The target is large ribosomal subunit protein uL18 from Nitrosomonas.

Target sequence: MLLNTKQMRLRRAKATRIKIGNSRQFRLSVHKSNNHIYAQILDPSSNRVIVSASTVEAEVKKQYPSGGTIEAAKYVGHLVAKKSIESQIYEVAFDRSGFKYHGRIKALADAARSAGMKF

Starting minibinder sequence: DEDEEYAEIMADTLKELGRRFPPLMSKDALKTSRAMIKEVSKKEPDKKKLKRLFNQFENYLDKQLVDNPDIAGSPEYTSLMIDLMGAHYQLAGQ

Predicted complex (target, then binder):
């Protein structure tokens, strides 16, 4: 495996942990761009991604061809919550990654809560 | 300096995307990726230019993702995009 052995993965992991904070809970991390919204749940002990959902996934794209909308964000929120619950993760710390809690970020969060997640 | 750290993360993540997911790296995606790496390496990167380049890059990736649903659905792709967007947000803002 021709990874950057220097420190690329360590720097990336360190920056992510500093940005998310020192929570010992699983984290629901959300990021958006003009075209898409991405969500993942991170294991706090290993910093591994347990589940992910986004508007680029074929399942989501089929139903929501435009990924930059409130309705697409709601669907991703429901989808990540479903995956999380299937992995027996019900309670998370919500990390809006510096985005304001409104619009697509709020829509994703509200949908995840409605699907049964606690945060 | 935190900006230098995020510039290195952005550049490294762009390189990793190309290494891990060659089918996404069209000519235009590679050109745009290289332009972003060059820009974040500057002493004072142009935030407006970085935003434009990122939008272009995402559009080029979207074209290739149509034919690569296995990549689009992978947790590895999502994780790298979140890292890229996180570093980009810290350097260029919303």
């Amino acid at each position: 495996m021709l990874l950057n052995t220097k420190q690329m993965r360590l720097r990336r992991a360190k920056a992510t942990r500093i940005k998310i904070g020192n929570s010992r809970q699983f984290r629901l991390s959300v990021h958006k761009s003009n075209n898409h919204i991405y969500a993942q749940i991170l294991d706090p002990s290993s910093n591994r991604v347990i589940v992910s959902a986004s508007t680029v996934e074929a399942e989501v794209k089929k139903q929501y061809p435009s990924g930059g909308t409130i309705e697409a964000a709601k669907y991703v929120g429901h989808l990540v919550a479903k995956k999380s619950i299937e992995s027996q993760i019900y309670e998370v710390a919500f990390d809006r990654s510096g985005f304001k809690y409104h619009g697509r970020i709020k829509a994703l969060a509200d949908a995840a809560r409605s699907a049964g997640m606690k945060f | 300096d935190e900006d230098e750290e995020y510039a290195e993360i952005m550049a490294d993540t762009l390189k990793e995307l190309g290494r891990r997911f060659p089918p996404l790296m069209s000519k235009d995606a590679l050109k745009t990726s290289r332009a972003m790496i060059k820009e974040v390496s500057k002493k004072e990167p142009d935030k407006k230019k970085l935003k434009r380049l990122f939008n272009q890059f995402e559009n080029y990736l979207d074209k290739q993702l149509v034919d690569n649903p296995d990549i689009a659905g992978s947790p590895e792709y999502t994780s790298l995009m979140i890292d890229l967007m996180g570093a980009h947000y810290q350097l260029a803002g919303q």

All structures and changes in binding described here are computed predictions, not measurements.

## Variant 1: Position 82

The starting binder is the first working design. How would changing its Ile82 to Ala affect the interaction with the target?

Result: It is predicted to weaken it greatly. Ile82, in helix 5, rests against the target's strand residues His31, Tyr38 and Gln40. With Ala, no reliable bound arrangement emerges, probably because a lone methyl group cannot cover this patch. Ile82 stays.

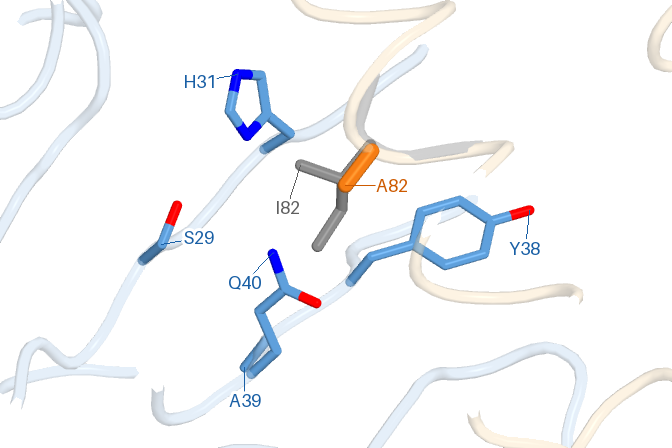
Ile82 to Ala, overlaid on the earlier pose near target His31, Tyr38 and Gln40, with the old side chain gray, the new one orange and target residues blue. The close-ups each come from a single predicted structure, whose polar contacts are dashed; the text follows the consensus of the predictions, so the two can differ.

## Variant 2: Position 72

Does Ala72 to Ser give the binder better affinity than the working design has?

Result: No, predicted affinity is poorer, so Ala72 stays. In helix 4, Ala72 lies against target Val56. Ser keeps that contact and adds a hydrogen bond to the Val56 backbone, but binder Asp62 loses its hydrogen bond to target Asn35, and binder Thr78 leaves target Tyr38. These losses may outweigh the new bond.

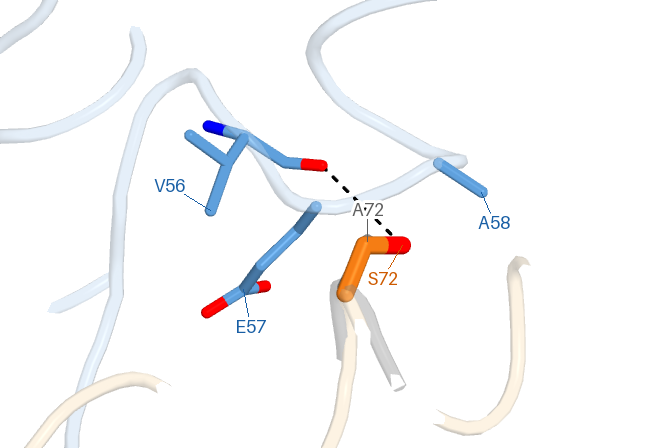
Ala72 to Ser beside target Val56, Glu57 and Ala58.

## Variant 3: Position 82

True or false: Ile82 to Met makes this a weaker binder.

Result: False, it is predicted to bind more strongly. Met keeps the contacts with target His31, Tyr38 and Gln40 and also reaches Ser29, Val30 and Ala39, while binder Met85 gains contact with target Lys32. A longer, flexible nonpolar chain seems to cover these strands more fully than Ile or Ala. Met82 joins the working design.

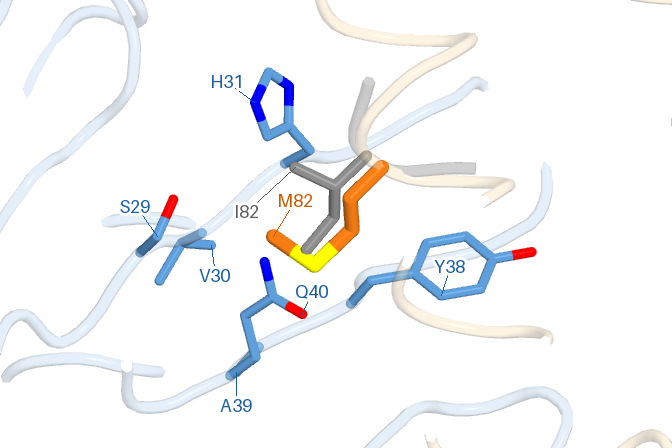
Ile82 to Met among target Ser29, Val30, His31, Tyr38, Ala39 and Gln40.

## Variant 4: Position 65

What would Leu65 to Lys do to the interaction?

Result: It is expected to weaken it sharply. Leu65, in helix 3, makes a hydrophobic contact with target Val56, and the Lys variant cannot be placed on the target with confidence. A likely reason is the cost of drawing a charged group out of water against a nonpolar side chain. Leu65 is retained.

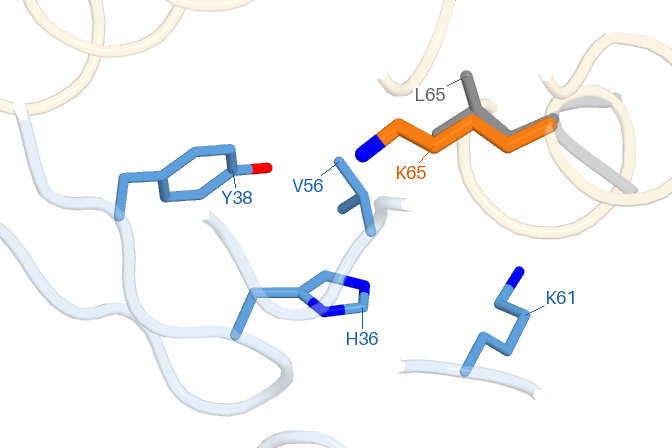
Leu65 to Lys, overlaid on the earlier pose near target His36, Tyr38, Val56 and Lys61.

## Variant 5: Position 19

Does Arg19 to Lys improve on the working design's affinity?

Result: No, computed affinity is about equal. In the working design, Arg19 of helix 1 has no lasting contact with the target, and Lys makes none either. The substitution also preserves the positive charge, so the target presumably sees little difference. Arg19 stays.

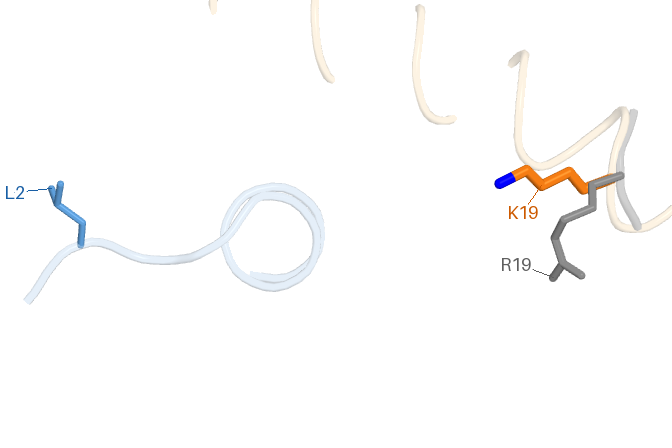
Arg19 to Lys, shown with target Leu2.

## Variant 6: Positions 16 and 18

True or false: Glu16 to Gln together with Gly18 to Lys weakens binding.

Result: False; predicted binding barely shifts. Neither helix 1 position holds a steady contact with the target, before or after. The pair makes the binder more positive, but apparently in a place where that matters little. Neither substitution is kept.

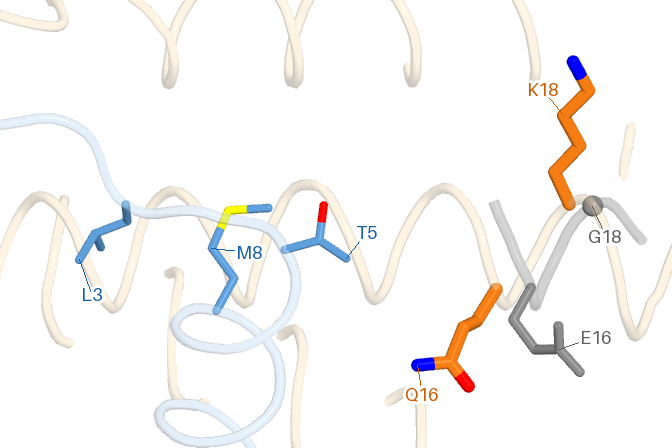
Glu16 to Gln and Gly18 to Lys, shown with target Leu3, Thr5 and Met8.

## Variant 7: Position 85

How would Met85 to Gln change the interaction with the target?

Result: The modelled interaction becomes far weaker. Met85, a turn along helix 5 from Met82, nestles against target His31, Lys32, Ser33 and Tyr38. Gln is similar in length, yet yields no dependable complex. This suggests that the site needs nonpolar character, since a buried amide gives up its hydrogen bonds to water. Gln is not adopted.

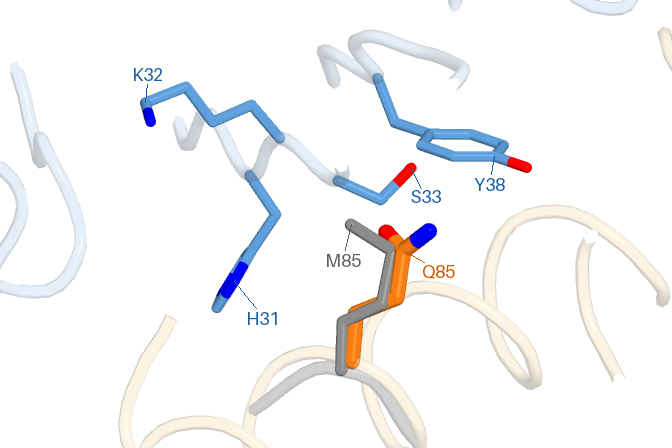
Met85 to Gln, overlaid on the earlier pose near target His31, Lys32, Ser33 and Tyr38.

## Variant 8: Position 58

Is affinity better with Glu58 to Tyr than in the working design?

Result: No, it is predicted to be much poorer. From helix 3, Glu58 hydrogen bonds to target Ser33 and lies against Asn35 and His36. With Tyr, the binder's placement becomes uncertain. A bulky ring probably cannot reproduce the carboxylate's fit in this polar patch, and Glu58 stays.

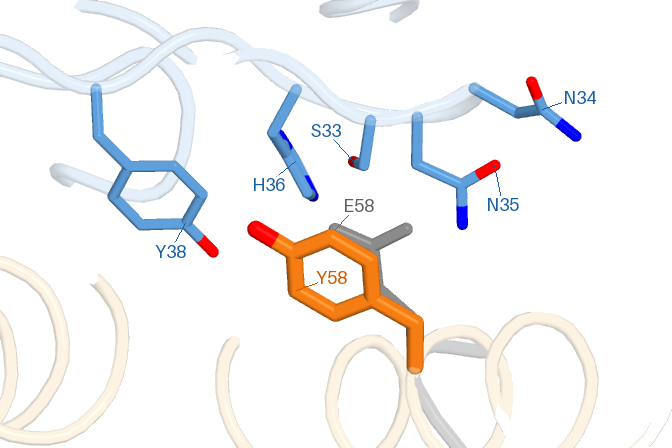
Glu58 to Tyr, overlaid on the earlier pose near target Ser33, Asn35 and His36.

## Variant 9: Position 75

True or false: Pro75 to Lys loosens the binder's hold on the target.

Result: False, the predicted hold is stronger. Pro75, in helix 5, only grazes target Ser52, whereas Lys lies against Val49 and Val51. Lysine has a long hydrocarbon stem, which plausibly covers the valines while its charged tip stays exposed. Lys75 is carried forward alongside Met82.

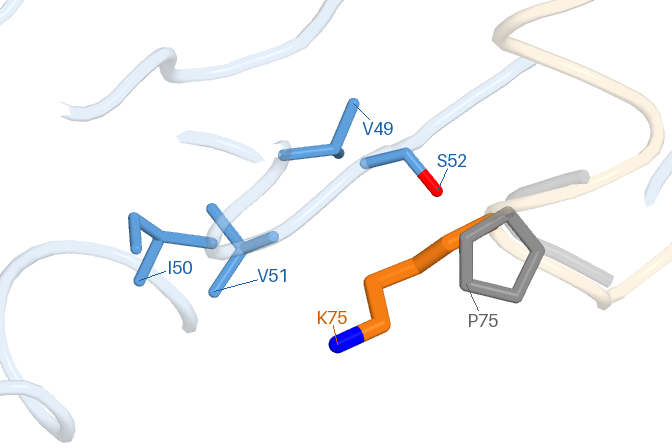
Pro75 to Lys beside target Val49, Ile50, Val51 and Ser52.

## Variant 10: Positions 73 and 85

How would Gly73 to Asp, combined with Met85 to Ile, alter the interaction?

Result: The pair is predicted to strengthen it, and both substitutions enter the working design. Gly73, in helix 4, just brushes target Glu57. Asp adds a hydrogen bond to the backbone of target Ala58, though it brings a like charge near Glu57. Ile85 meets the same target residues as Met did and, unlike Gln, keeps the site nonpolar.

Elsewhere, binder Glu58 gains a hydrogen bond to the backbone of target Asn35, and the backbone of binder Met82 gains one to target His31, while binder Ala72 eases away from target Val56. The added bonds may explain the gain, but neither substitution can be credited alone.

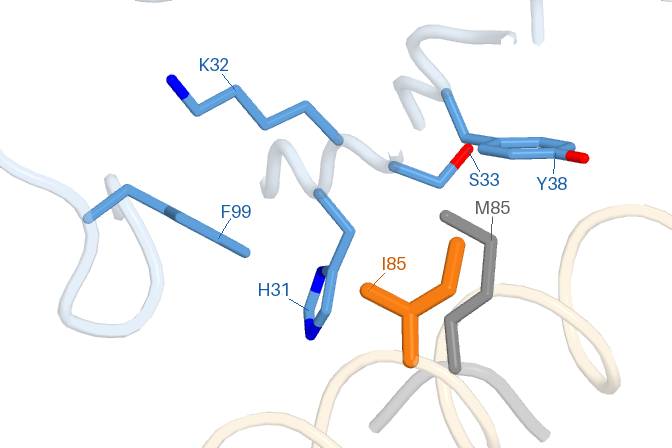
Met85 to Ile among target His31, Lys32, Ser33, Tyr38 and Phe99.

## Variant 11: Positions 66 and 89

Do Val66 to Glu and Tyr89 to Arg together give better affinity than the working design has?

Result: No, computed affinity is far poorer, and both are left behind. Tyr89, in helix 5, rests on the target loop at Gly98 and Phe99 and hydrogen bonds to the Gly98 backbone. Arg instead forms a salt bridge with target Asp95 and touches Ser97, close to the like charge of Arg27. In helix 3, Val66 has no steady partner, while Glu bonds to target His36.

The binder shifts, gaining some contacts but losing the hydrogen bonds from its Asn55 and Glu58 to target Ser33, Asn34 and Asn35. New polar pairs apparently fail to repay the disturbed fit, though each substitution's share is unknown.

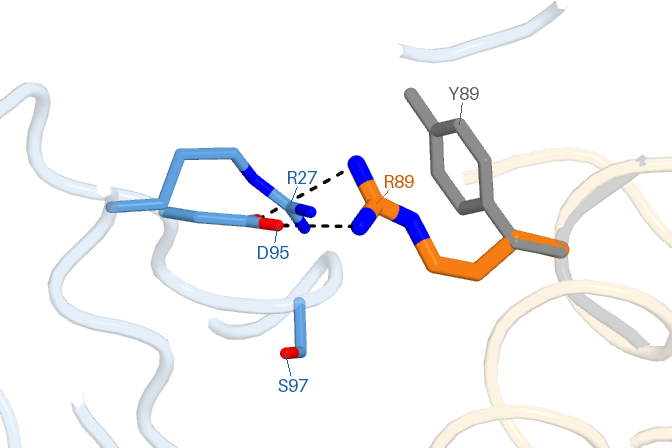
Tyr89 to Arg, with the old binder overlaid on the new pose near target Arg27, Asp95 and Ser97.

## Variant 12: Positions 73 and 78

True or false: Asp73 to His plus Thr78 to Arg makes a weaker binder.

Result: True, it is predicted to be much weaker, with no trustworthy bound structure. In the working design, Asp73 bonds to the backbone of target Ala58, and Thr78 of helix 5 sits against target Tyr38 and Ser52. Arg may be too large for that space, or His may forfeit the bond; the two effects cannot be separated. Asp73 and Thr78 stay.

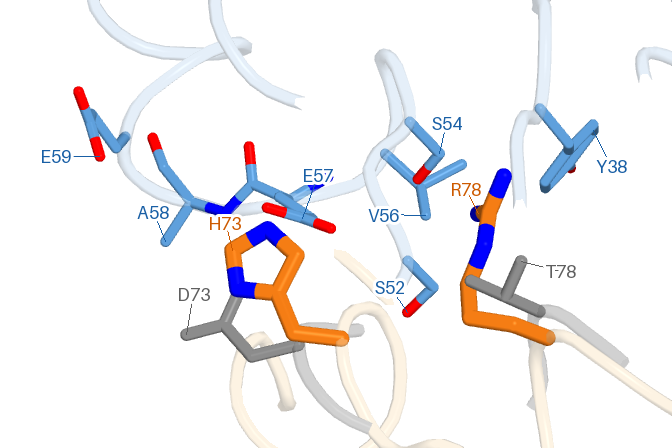
Asp73 to His and Thr78 to Arg, overlaid on the earlier pose near target Tyr38, Ser52, Glu57 and Ala58.

## Variant 13: Position 72

What effect would Ala72 to Val have on the interaction?

Result: It is expected to weaken it severely. Ala72 now only skims target Val56 and Glu57, yet Val leaves the binder without a convincing placement. Since both polar Ser and nonpolar Val fare worse than Ala, limited room is a plausible explanation. Ala72 is retained.

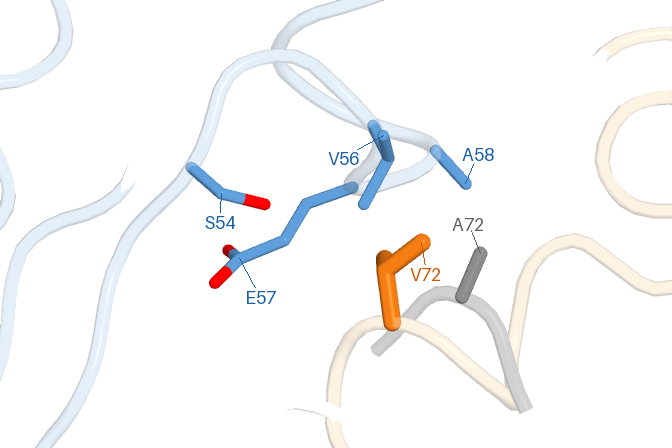
Ala72 to Val, overlaid on the earlier pose near target Ser54, Val56, Glu57 and Ala58.

## Variant 14: Position 55

Does Asn55 to Lys raise affinity above that of the working design?

Result: No, modelled affinity is much the same. Asn55, in helix 3, hydrogen bonds to target Asn34, which Lys scarcely reaches. Binder Tyr89 also loses its packing against target Gly98. The Asn55 bond seems dispensable, perhaps because water can replace it. The working design keeps Asn55.

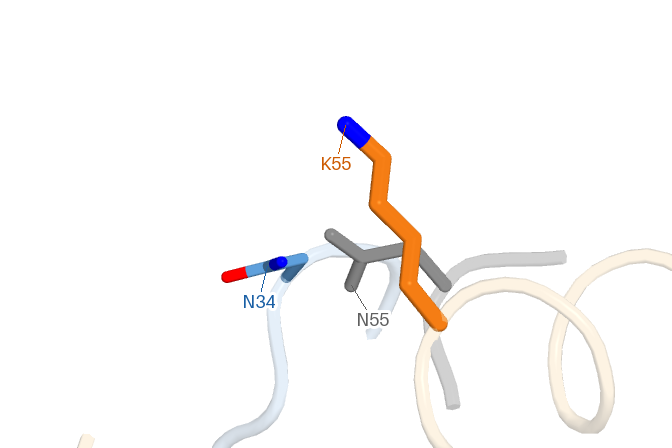
Asn55 to Lys beside target Asn34.

## Variant 15: Position 69

True or false: Pro69 to Met weakens binding to the target.

Result: False; computed binding hardly moves. Pro69, in helix 4, has only a glancing contact with target Ala58, while Met settles against Glu57 and Ala58, and binder Ala72 regains its contact with target Val56. The contacts do not explain why this extra packing brings no benefit. Pro69 stays.

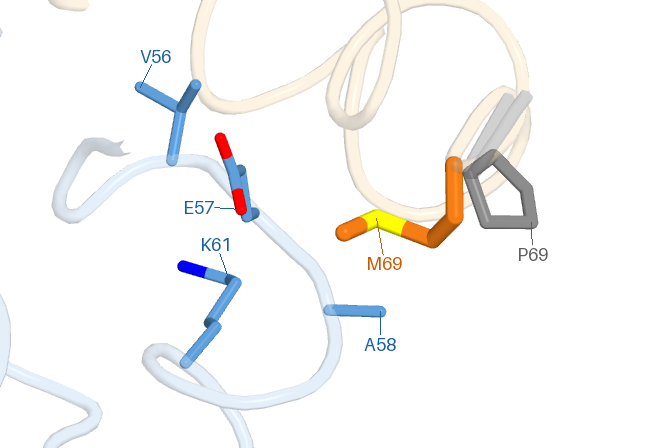
Pro69 to Met near target Val56, Glu57, Ala58 and Lys61.

## Variant 16: Position 8

How would Glu8 to Lys change the interaction?

Result: The prediction is that it likely wouldn't change it. Glu8, in helix 1, makes only marginal contact with target Arg9, and Lys has no steady partner. Reversing a charge could disrupt a firm salt bridge, but this pairing appears too loose to matter. Glu8 is retained.

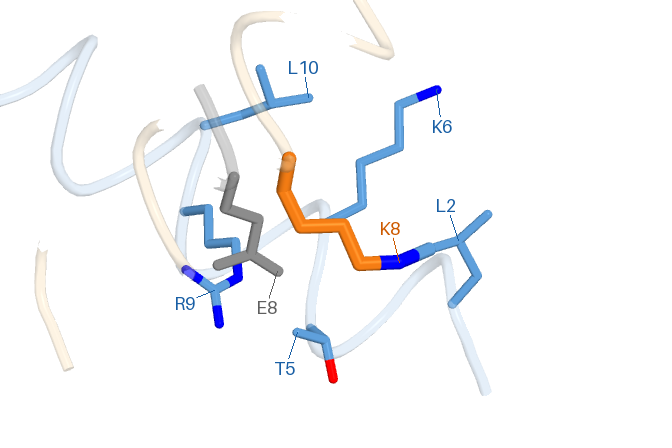
Glu8 to Lys, shown with target Lys6, Arg9 and Leu10.

## Variant 17: Position 16

Does Glu16 to Tyr give better affinity than the working design has?

Result: No, predicted affinity is about level, so Glu16 stays. Glu has no persistent target contact here, and Tyr merely brushes target Asn4. Together with the earlier variant containing Gln16, this suggests that the position contributes little to the interface.

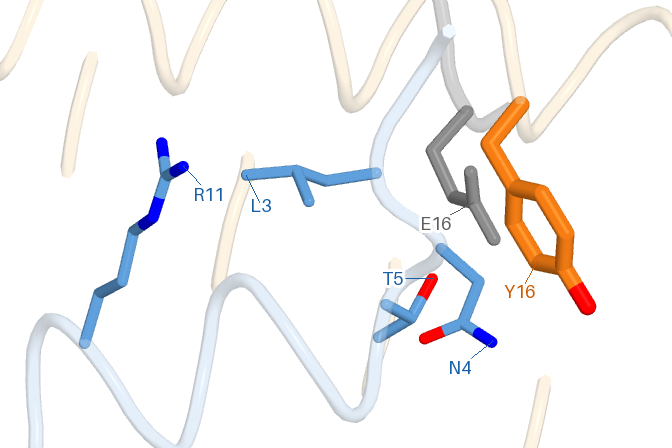
Glu16 to Tyr, shown with target Leu3, Asn4, Thr5 and Arg11.

## Variant 18: Positions 58 and 79

True or false: Glu58 to Thr with Ser79 to His makes this a weaker binder.

Result: True, predicted binding is far weaker, and neither is kept. Thr loses Glu58's hydrogen bonds to target Ser33 and the Asn35 backbone, along with its packing. In helix 5, Ser79 lightly touches target Gln40 and Val49, whereas His bonds to the former and rests on the latter.

The binder also shifts: its Asp62 loses a bond to target Asn35 and packing against His36, and its Ile85 leaves target Ser33. Losing Glu58 is a plausible cause, consistent with the Tyr58 variant, but His79 may contribute.

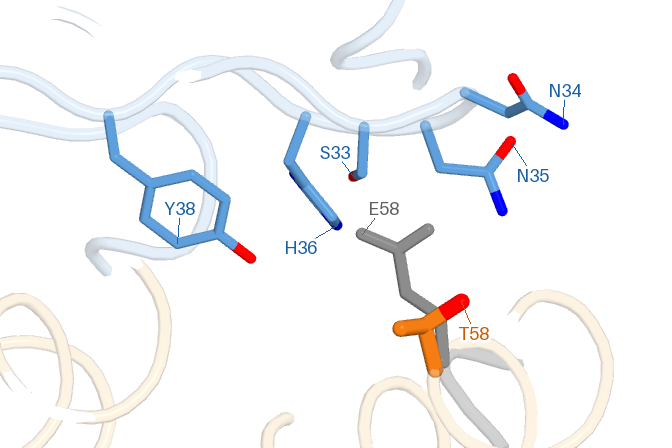
Glu58 to Thr near target Ser33, Asn34, Asn35 and His36.

## What the predictions favor

The best design is variant 10, which carries Gly73 to Asp, Pro75 to Lys, Ile82 to Met and Met85 to Ile. It is predicted to bind far better than the starting binder, and its interface is modelled with confidence.

Final sequence: DEDEEYAEIMADTLKELGRRFPPLMSKDALKTSRAMIKEVSKKEPDKKKLKRLFNQFENYLDKQLVDNPDIADSKEYTSLMMDLIGAHYQLAGQ

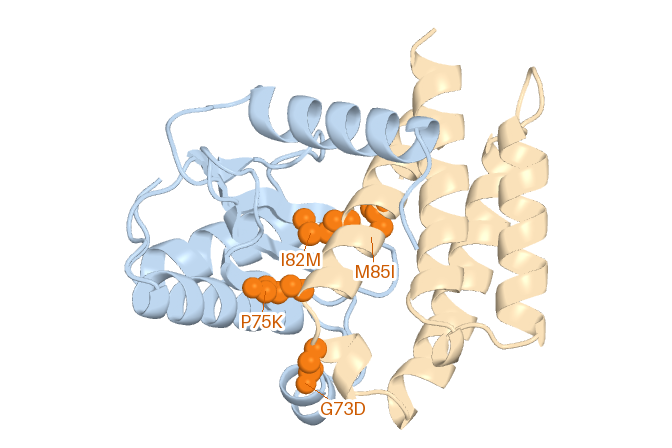
The whole final complex, with the target pale blue, the binder pale orange and the side chains that differ from the start as orange spheres.

The predictions favor a largely nonpolar face on binder helix 5, laid across the target strands around His31 and Tyr38. Long, flexible Met suits position 82, and Ile or Met suits 85, with Thr78 and Met81 alongside. At one end, binder Lys75 covers target Val49 and Val51 and, in the final model, bonds to the backbone of Val49 and Ile50. At the other, binder Tyr89 meets target Gly98 and Phe99.

The target's polar stretch from Ser33 to His36 calls for hydrogen bonding partners on helix 3, notably Glu58, accompanied by Asn59 and Asp62. Target Val56 favors hydrophobic neighbors, supplied by binder Leu65 and Tyr77, with a small Ala at 72. Nearby, binder Asp73 bonds to the target backbone, although its own benefit is not isolated.

The substitutions tried in helix 1 and at binder positions 55 and 69 make little predicted difference. The predictions argue against shrinking residue 82, putting a charge at 65 or a polar amide at 85, enlarging 72, replacing Glu58, or adding contacts at the price of shifting the binder away from its hydrogen bonds around target Asn35.